Student: One arginine stands out on the target, a charged residue in a patch rich in alanine, leucine and methionine. The target is a Rap1a immunity protein domain-containing protein from unclassified Brevundimonas, and the binder is a nanobody.
Target sequence: MSLIAAFAAGLALSASPSPQTDALSDLKPADRADLQCMTLLTAMVGAEQNETTRLTLTSGITYYLGRLQGRTPDVKWVDRLMAYARTEPTAALEANRTRCAGEMQEMGRVMTAAASGG
Starting binder: QVQLQESGGGLVQAGGSLRLSCAASGNTSGIFLMGWYRQAPGKEREFVAGITSLGTSYADSVKGRFTISRDNAKNTVYLQMNSLKPEDTAVYYCAAKGLAEEGDYWGQGTQVTVSS

Predicted complex (target, then binder):
């Protein structure tokens, strides 16, 4: 359990539209979803030792950053990611794992199908 | 379990510099975000600087004066504090976040006092 009240307040934050839990309320749904995946992948690559897995995670991060910057270019997305990661409870970051993995698997199928079908 | 140990605090005159260190020990393999917070007497704790594999982030009040860096081999994060001002006087806390079960870890703090 964190000893710092601000992390506890961030974890317990459920009411305010201010920075942590509601910080993403100003984002379009697609941007919120992509930021969540980019953040999870950033956390995963930070903990990963296997080179092939790190490359895959980094490719996923670049994929989501490209989507975010293409859709909403006026946001400094790496800064936004850092603020989000700083305040988000770990369980909330992990809750996106299945969706993000599915999206990355689907992109893999798209790339494979294009290569096969020529 | 992760333990964070800060060092490098002390008394310094305005305009001076200090370098804080935060060494992480224990099962550190899941840590992805490390950073510094500070709390002055009678005030709420505030974010100072953070670092991940994607980059660094700073509070506006310290940009250009403070630099966060990391030695990944040692699991140690540094805060180089230059051009110190009396309003930088605070207890500085190291923090780390991981994807492991609890995810958040804090040091005991180190005092920085900037005299005019």
């Amino acid at each position: 359990m964190s000893l710092i009240a601000a992390f506890a307040a961030g974890l317990a934050l459920s009411a305010s539209p201010s920075p942590q839990t509601d910080a993403l309320s100003d984002l379009k749904p697609a941007d919120r979803a992509d930021l969540q995946c980019m953040t999870l992948l950033t956390a995963m690559v930070g903990a990963e030792q296997n080179e092939t897995t790190r490359l895959t995670l980094t490719s996923g991060i670049t994929y989501y950053l490209g989507r975010l910057q293409g859709r909403t270019p006026d946001v400094k997305w790496v800064d936004r990611l850092m603020a989000y990661a700083r305040t988000e409870p770990t369980a909330a970051l992990e809750a996106n794992r299945t969706r993000c993995a599915g999206e990355m698997q689907e992109m893999g199928r798209v790339m494979t199908a294009a290569a096969s079908g020529g | 379990q992760v333990q964070l140990q800060e060092s490098g605090g002390g008394l310094v005159q305005a305009g001076g510099s200090l370098r804080l260190s935060c060494a992480a020990s224990g099962n550190t393999s899941g840590i992805f975000l490390m950073g510094w917070y500070r709390q002055a007497p009678g005030k709420e704790r505030e974010f100072v600087a953070g670092i991940t594999s994607l980059g660094t982030s700073y509070a506006d009040s310290v940009k250009g004066r403070f630099t966060i860096s990391r030695d990944n081999a040692k699991n140690t994060v540094y805060l180089q504090m230059n051009s110190l001002k009396p309003e930088d006087t605070a207890v500085y806390y190291c923090a780390a976040k991981g994807l492991a079960e609890e995810g958040d870890y804090w040091g005991q703090g180190t005092q920085v006092t900037v005299s005019s």
Which arginine is it, and what does the binder do there?

Tutor: It is Arg86. In the starting pose, the binder's Leu33 (CDR1), Tyr37 and Phe47 (framework) and Lys97 (CDR3) all rest against it. Nearby, the binder's Leu54 (CDR2) sits among target Thr42, Ile61, Val78 and Leu81, while its Leu99 (CDR3) meets target Ala43, Met44 and Glu94. Residues are numbered sequentially along each chain, not by an antibody scheme. Structures and binding changes alike come from a computational model judging predicted interfaces; nothing is measured.

Student: Is predicted binding better or worse with S57T, G98R and E102F together?

Tutor: Worse, so the starting binder remains the running best. In CDR2, Thr57 keeps Ser57's contact with target Met82 and adds a hydrogen bond to Asp79. In CDR3, Gly98 gives up its backbone hydrogen bond to target Thr90, and Arg98 and Phe102 only graze that threonine. Perhaps two bulky side chains are a poor trade for so little contact, but the three mutations can't be separated.

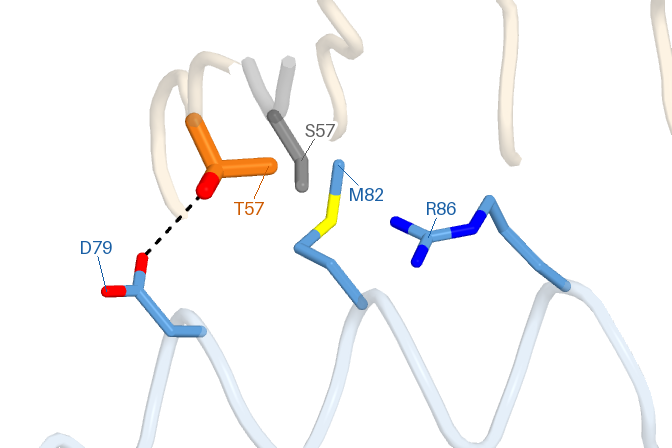
S57T in close-up, with the old side chain gray, the new one orange and target residues Asp79, Met82 and Arg86 blue. Throughout, dashed lines are the polar contacts of just the one model drawn; the text goes by what most predictions agree on, which may be fewer bonds.

Student: Does the F32Y, A100T mutant bind the target more or less avidly than the running best?

Tutor: About equally avidly, by prediction, and neither mutation is carried forward. Phe32, in CDR1, lies on target Ala43 and Leu93. Tyr32 keeps Ala43, loses Leu93 and gains a hydrogen bond to Thr90. Ala100, in CDR3, has only a faint touch on Thr90, and Thr100 has no lasting contact. The tyrosine's polar gain may offset its lost greasy contact.

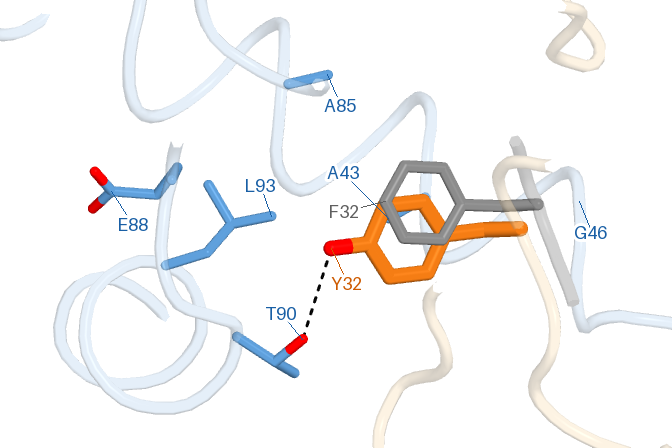
F32Y in close-up, near target residues Ala43, Gly46, Ala85, Glu88, Thr90 and Leu93.

Student: Could G98P with A100S boost the binder's avidity?

Tutor: No, it is predicted to stay about level, and the starting binder remains the reference. Pro98 retains the backbone hydrogen bond that Gly98 makes to target Thr90, and Ser100 adds another from its own backbone. Why the extra bond brings no predicted gain isn't clear from the contacts.

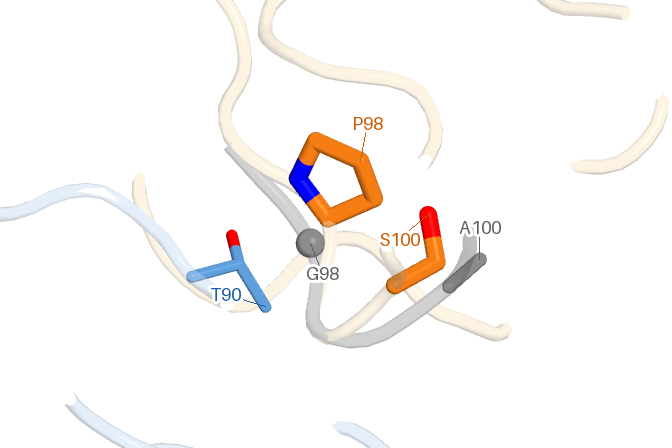
G98P and A100S in close-up, beside target residue Thr90.

Student: Were the binder to carry L99I and E102R, how would it fare against the running best?

Tutor: Likely on par, so nothing changes hands. Ile99 still rests on target Ala43 and Glu94 but loses Leu99's contact with Met44. Position 102 lacks a stable contact either way. Elsewhere, the binder's Phe32 reaches target Ala85, and Ala100 gains a backbone hydrogen bond to Glu94. Those gains may balance the loss, since isoleucine and leucine are similar in size and greasiness.

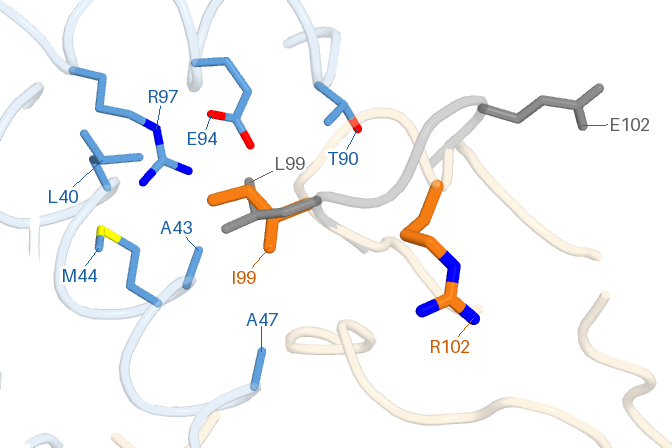
L99I and E102R in close-up, with target residues Leu40, Ala43, Met44, Ala47, Thr90, Glu94 and Arg97.

Student: True or false: L54V, L99W and A100N together would boost the binder's predicted affinity.

Tutor: True; predicted affinity goes up, and all three mutations are carried forward. Trp99 spreads over target Leu40, Ala43, Met44, Thr90, Leu93 and Glu94, far more than Leu99 covered. Val54 keeps Thr42, Ile61 and Leu81 but drops Val78, and Asn100 barely meets Thr90. The binder's Ser57 also gains a hydrogen bond to target Asp79. Tryptophan's broad aromatic surface plausibly helps, though no mutant isolates it.

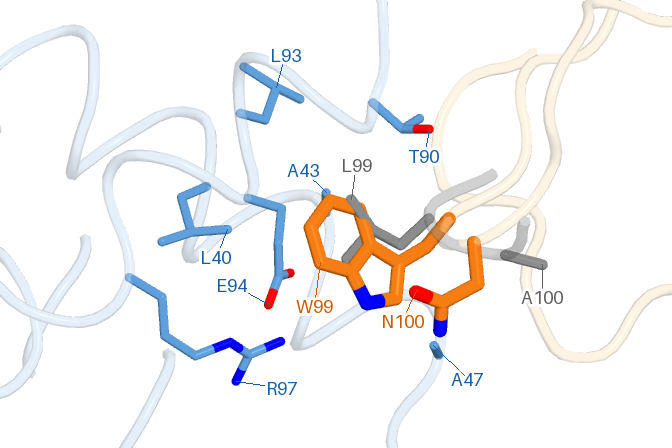
L99W and A100N in close-up, near target residues Leu40, Ala43, Ala47, Thr90, Leu93, Glu94 and Arg97.

Student: On that new running best, is binding better or worse with F32G and I51T?

Tutor: Far worse, by prediction, so both are dropped. Phe32 now lies on target Ala43, Gly46 and Thr90; Gly32 has no side chain and only brushes the first two. Position 51, in CDR2, lightly touches Met82 before and after. The whole pose shifts, and the binder's Leu33 loses Met82 and Arg86. Losing the aromatic ring is a likely cause, but I51T came along with it.

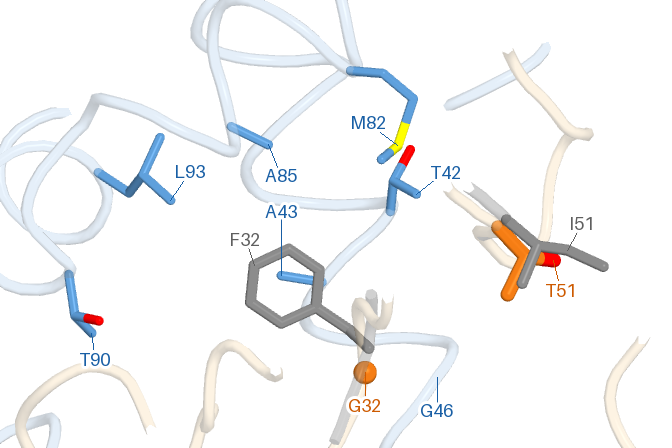
F32G and I51T in close-up, with target residues Thr42, Ala43, Gly46, Met82, Ala85, Thr90 and Leu93.

Student: Does the I51V, K97D mutant bind more or less avidly than the running best?

Tutor: Much less avidly, the model predicts, and the running best stands. Lys97 lies on target Ala85 and its side chain hydrogen-bonds to the backbone of Glu88. Asp97 loses that bond and scarcely touches Ala85 and Arg86. Val51 makes the same light contact with Met82 as Ile51. The pose shifts too. Aspartate is shorter and oppositely charged, so it probably can't replace the lysine here.

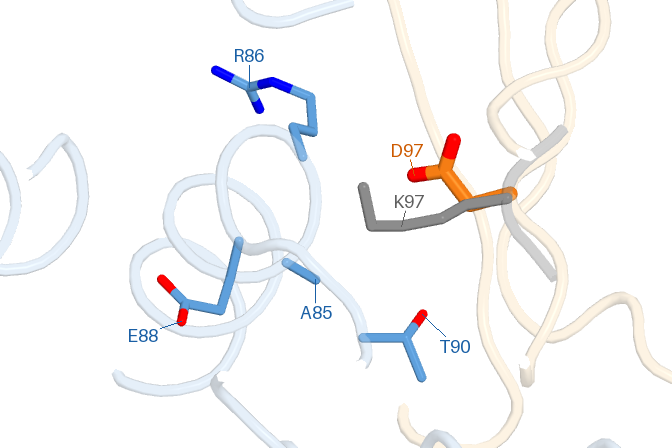
K97D in close-up, by target residues Ala85, Arg86, Glu88 and Thr90.

Student: Could L33A and S57R boost avidity?

Tutor: No, together they are predicted to reduce it sharply, and neither is kept. Leu33 rests on target Met82, Ala85 and Arg86, while Ser57 packs against Asp79 and Met82 and hydrogen-bonds to Asp79. With both changed, the model finds no pose it trusts, so there are no new contacts to compare. Alanine may simply be too small to fill leucine's place, but the arginine could share the blame.

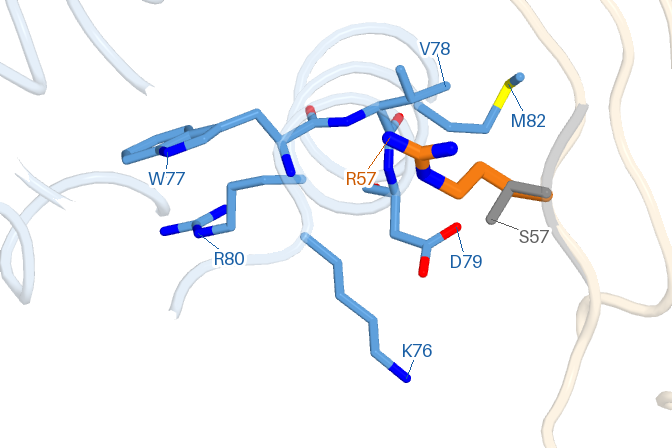
S57R laid onto the earlier design's pose, with target residues Lys76, Trp77, Val78, Asp79, Arg80 and Met82.

Student: How would the binder fare with S29G and L33R?

Tutor: Likely far worse than the running best, which stays unchanged. Ser29, in CDR1, only skims target Gly46, Ala47 and Gln49, whereas Leu33 is well packed on Met82, Ala85 and Arg86. Again the model can't settle on a reliable pose. One plausible reason is that Arg33 brings positive charge towards the target's own Arg86.

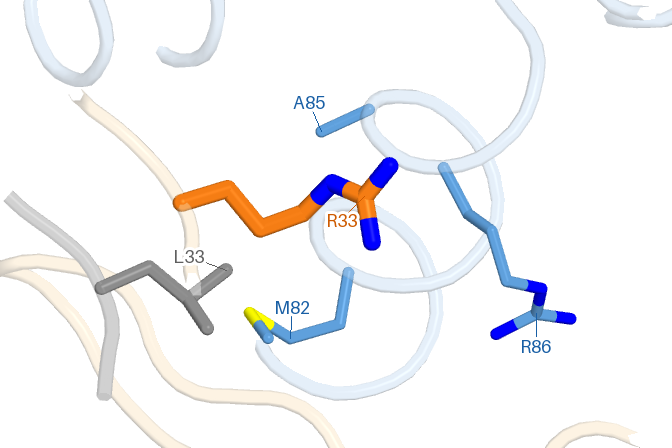
L33R in close-up, beside target residues Met82, Ala85 and Arg86.

Student: True or false: F32N, T56N and K97P would raise predicted affinity.

Tutor: False; it falls steeply, and the running best is kept. Phe32 covers target Ala43, Gly46 and Thr90, and Lys97 hydrogen-bonds to the backbone of Glu88. Thr56, in CDR2, has only light contact with Val78, Asp79 and Met82. The mutant yields no dependable pose. Asparagine lacks the aromatic ring and proline lacks lysine's amine, so either loss could contribute.

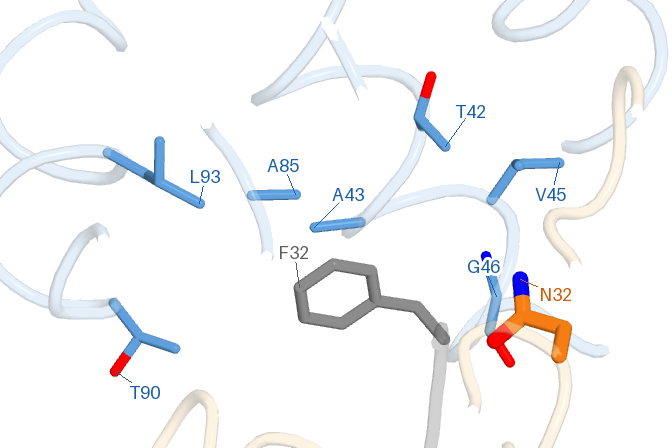
F32N laid onto the earlier design's pose, with target residues Thr42, Ala43, Val45, Gly46, Ala85, Thr90 and Leu93.

Student: Is binding better or worse with F32L and G98L?

Tutor: Far worse in the prediction, so neither is adopted. Leu32 is greasy and does find partners, target Thr42, Ala43 and Ala85, but gives up Phe32's contacts with Gly46 and Thr90. Position 98 barely meets Thr90 in both versions. The missing aromatic ring may matter, yet these contacts alone don't explain so large a drop.

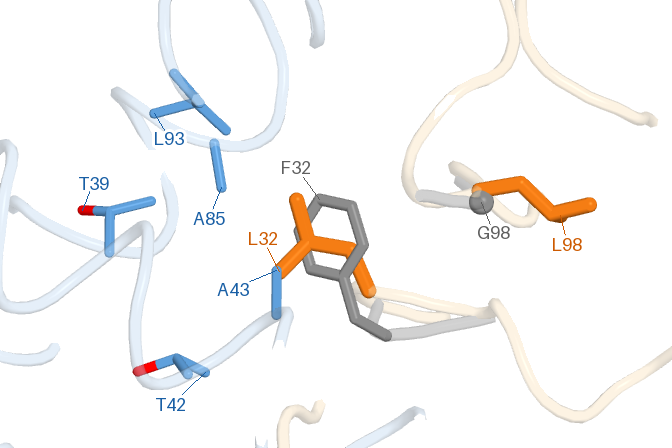
F32L and G98L, with the old binder laid onto the new pose and target residues Thr39, Thr42, Ala43, Ala85 and Leu93.

Student: Does a mutant with G30R and S53A bind more or less avidly?

Tutor: More avidly, by prediction, and both mutations join the running best. Their own contacts hardly change: position 30, in CDR1, just touches target Ala47, and position 53, in CDR2, just touches Thr42 and Val45. The binder's Phe47 does gain packing on Met82. That is a modest clue, not a full explanation.

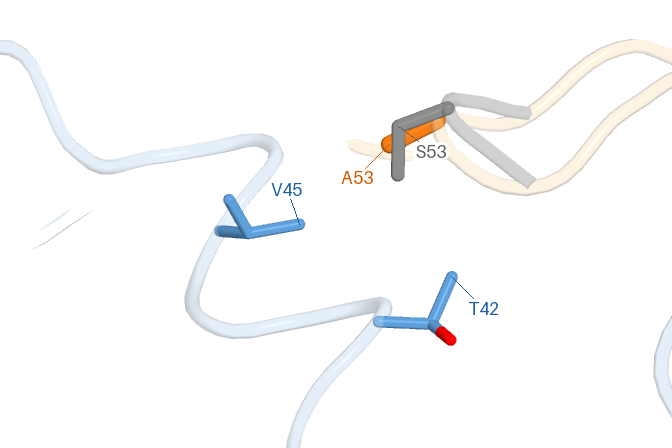
S53A in close-up, near target residues Thr42 and Val45.

Student: Could G55E and E101D boost avidity further?

Tutor: No, it likely stays about level, and neither is carried forward. In CDR2, Gly55 barely touches target Val78 and Met82, while Glu55 packs on Thr42, Val78 and Leu81 and hydrogen-bonds to Thr42. In CDR3, Asp101 loses Glu101's faint touch on Thr90. The binder's Lys97 gains hydrogen bonds to the backbones of Ala85 and Arg86, but Leu33 loses Met82 and Val54 loses Thr42 and Leu81. Gains and losses may cancel.

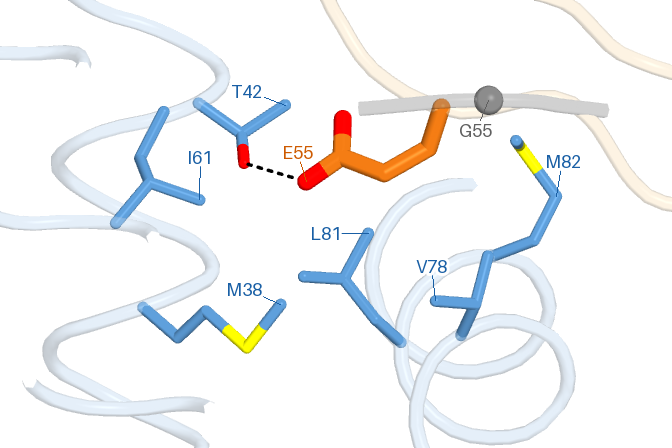
G55E in close-up, with target residues Met38, Thr42, Ile61, Val78, Leu81 and Met82.

Student: How would V54Y with G98S fare against the running best?

Tutor: Likely worse, so Val54 and Gly98 stay. Tyr54 keeps target Ile61, reaches Met38 and Leu65, and hydrogen-bonds to Thr62, but it gives up Thr42 and Leu81. The binder's Phe47 also loses Met82. Position 98 still only grazes Thr90. Tyrosine may be too large for the spot valine fills.

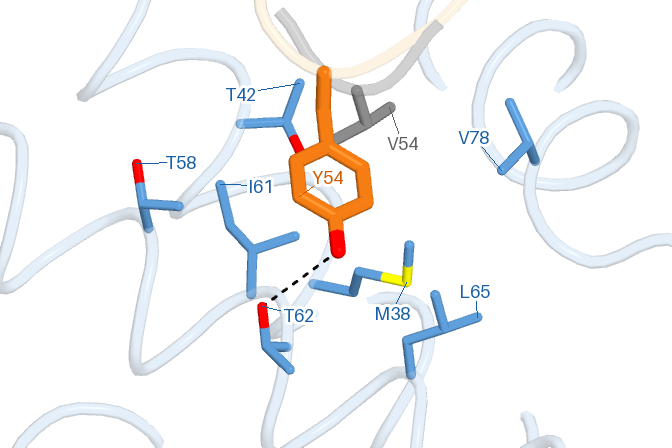
V54Y in close-up, near target residues Met38, Thr42, Thr58, Ile61, Thr62, Leu65 and Val78.

Student: True or false: V54Y paired with G50S instead would boost predicted affinity.

Tutor: False; it drops by a wide margin, and the running best holds. This time Tyr54 packs on target Val45, Thr58 and Ile61 and hydrogen-bonds to Thr58, again without Thr42 or Leu81. Ser50, in CDR2, makes only light contact with Met82 and Arg86. The binder's Leu33 and Phe47 both lose Met82. Tyrosine's size is again a reasonable suspect, though G50S may add to the harm.

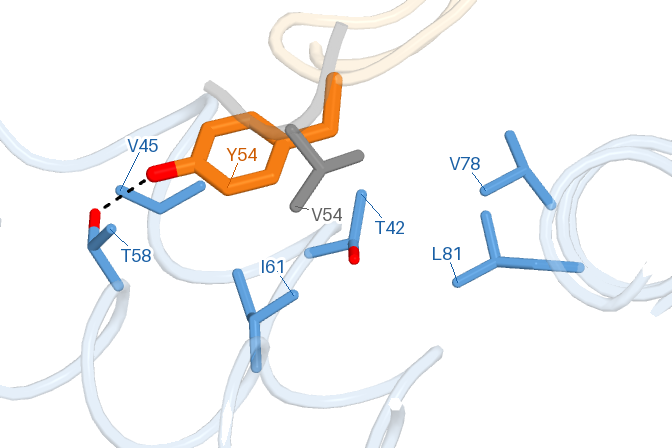
V54Y, from the mutant that also carries G50S, with target residues Thr42, Val45, Thr58, Ile61, Val78 and Leu81.

Student: Is binding better or worse with S29D and N100K?

Tutor: Better, the model predicts, and both are carried forward. Asp29 skims target Gly46, Ala47 and Gln49 just as Ser29 did. Lys100 keeps Asn100's backbone hydrogen bond to Thr90, though its positive charge sits near the target's Arg97, which should not help. The binder's Lys97 gains a hydrogen bond to the backbone of Ala85. The contacts don't fully account for the improvement.

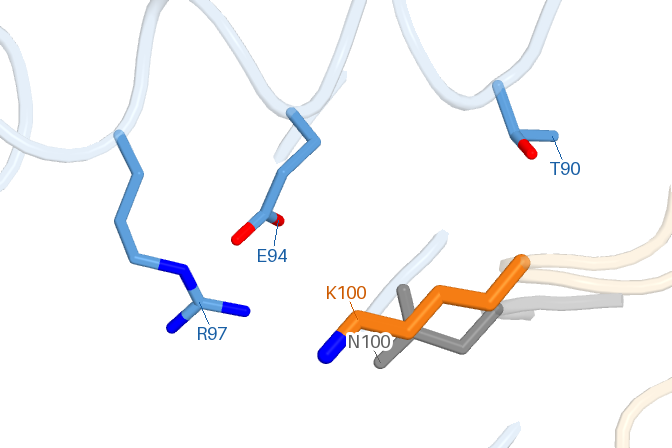
N100K in close-up, beside target residues Thr90, Glu94 and Arg97.

Student: Does the S57L, Y58F mutant bind more or less avidly than this running best?

Tutor: Less avidly, by prediction, so Ser57 and Tyr58 remain. Leu57 packs on target Asp79, Met82 and Ala83 but loses the hydrogen bond to Asp79, which a greasy side chain cannot make. Position 58, in CDR2, has no stable contact either way. The binder's Lys100 gains a salt bridge with Glu94, yet Leu33 loses Met82 and Ala85, and Phe47 loses Met82.

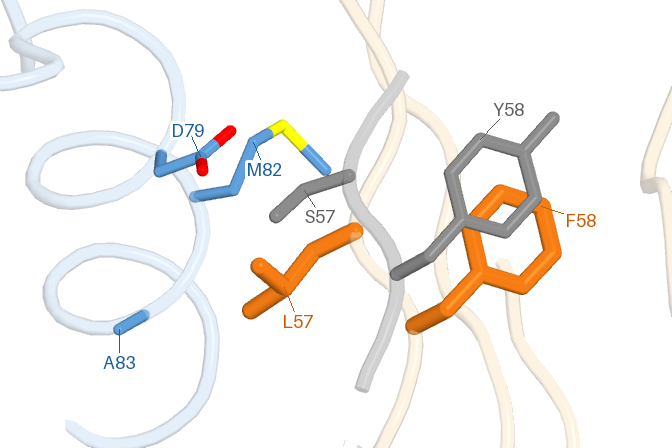
S57L and Y58F in close-up, with target residues Asp79, Met82 and Ala83.

Student: So which design is best overall?

Tutor: The one carrying S29D, G30R, S53A, L54V, L99W and A100K, predicted to bind far better than the starting binder.
Final binder: QVQLQESGGGLVQAGGSLRLSCAASGNTDRIFLMGWYRQAPGKEREFVAGITAVGTSYADSVKGRFTISRDNAKNTVYLQMNSLKPEDTAVYYCAAKGWKEEGDYWGQGTQVTVSS

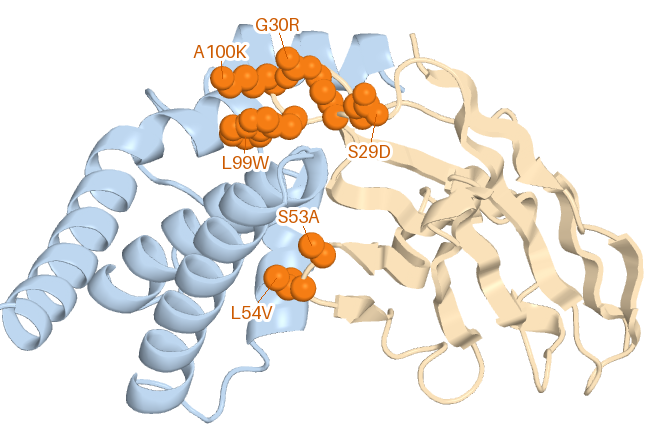
The whole final complex, with the target pale blue, the binder pale orange and the side chains that differ from the start as orange spheres.

Student: What does this target want from a binder?

Tutor: The predictions favor an aromatic residue at binder position 32, against target Ala43, Gly46 and Thr90: tyrosine held level, while mutants with glycine, asparagine or leucine fell far behind. They favor a broad aromatic at 99, where tryptophan covers the stretch from Leu40 to Glu94. Position 33 suits a mid-sized greasy side chain on Met82, Ala85 and Arg86; avoid shrinking it or adding positive charge. Position 54 suits compact valine near Thr42, Ile61 and Leu81, not tyrosine. Keep lysine at 97 for the backbones of Ala85 and Glu88, and a small polar residue such as serine at 57 for Asp79, which the binder's Lys63 also meets through a salt bridge. At 98, bulky arginine or leucine appeared only in mutants that lost ground. Every mutant combined mutations, so each lesson is a lead to test singly, not a proven rule.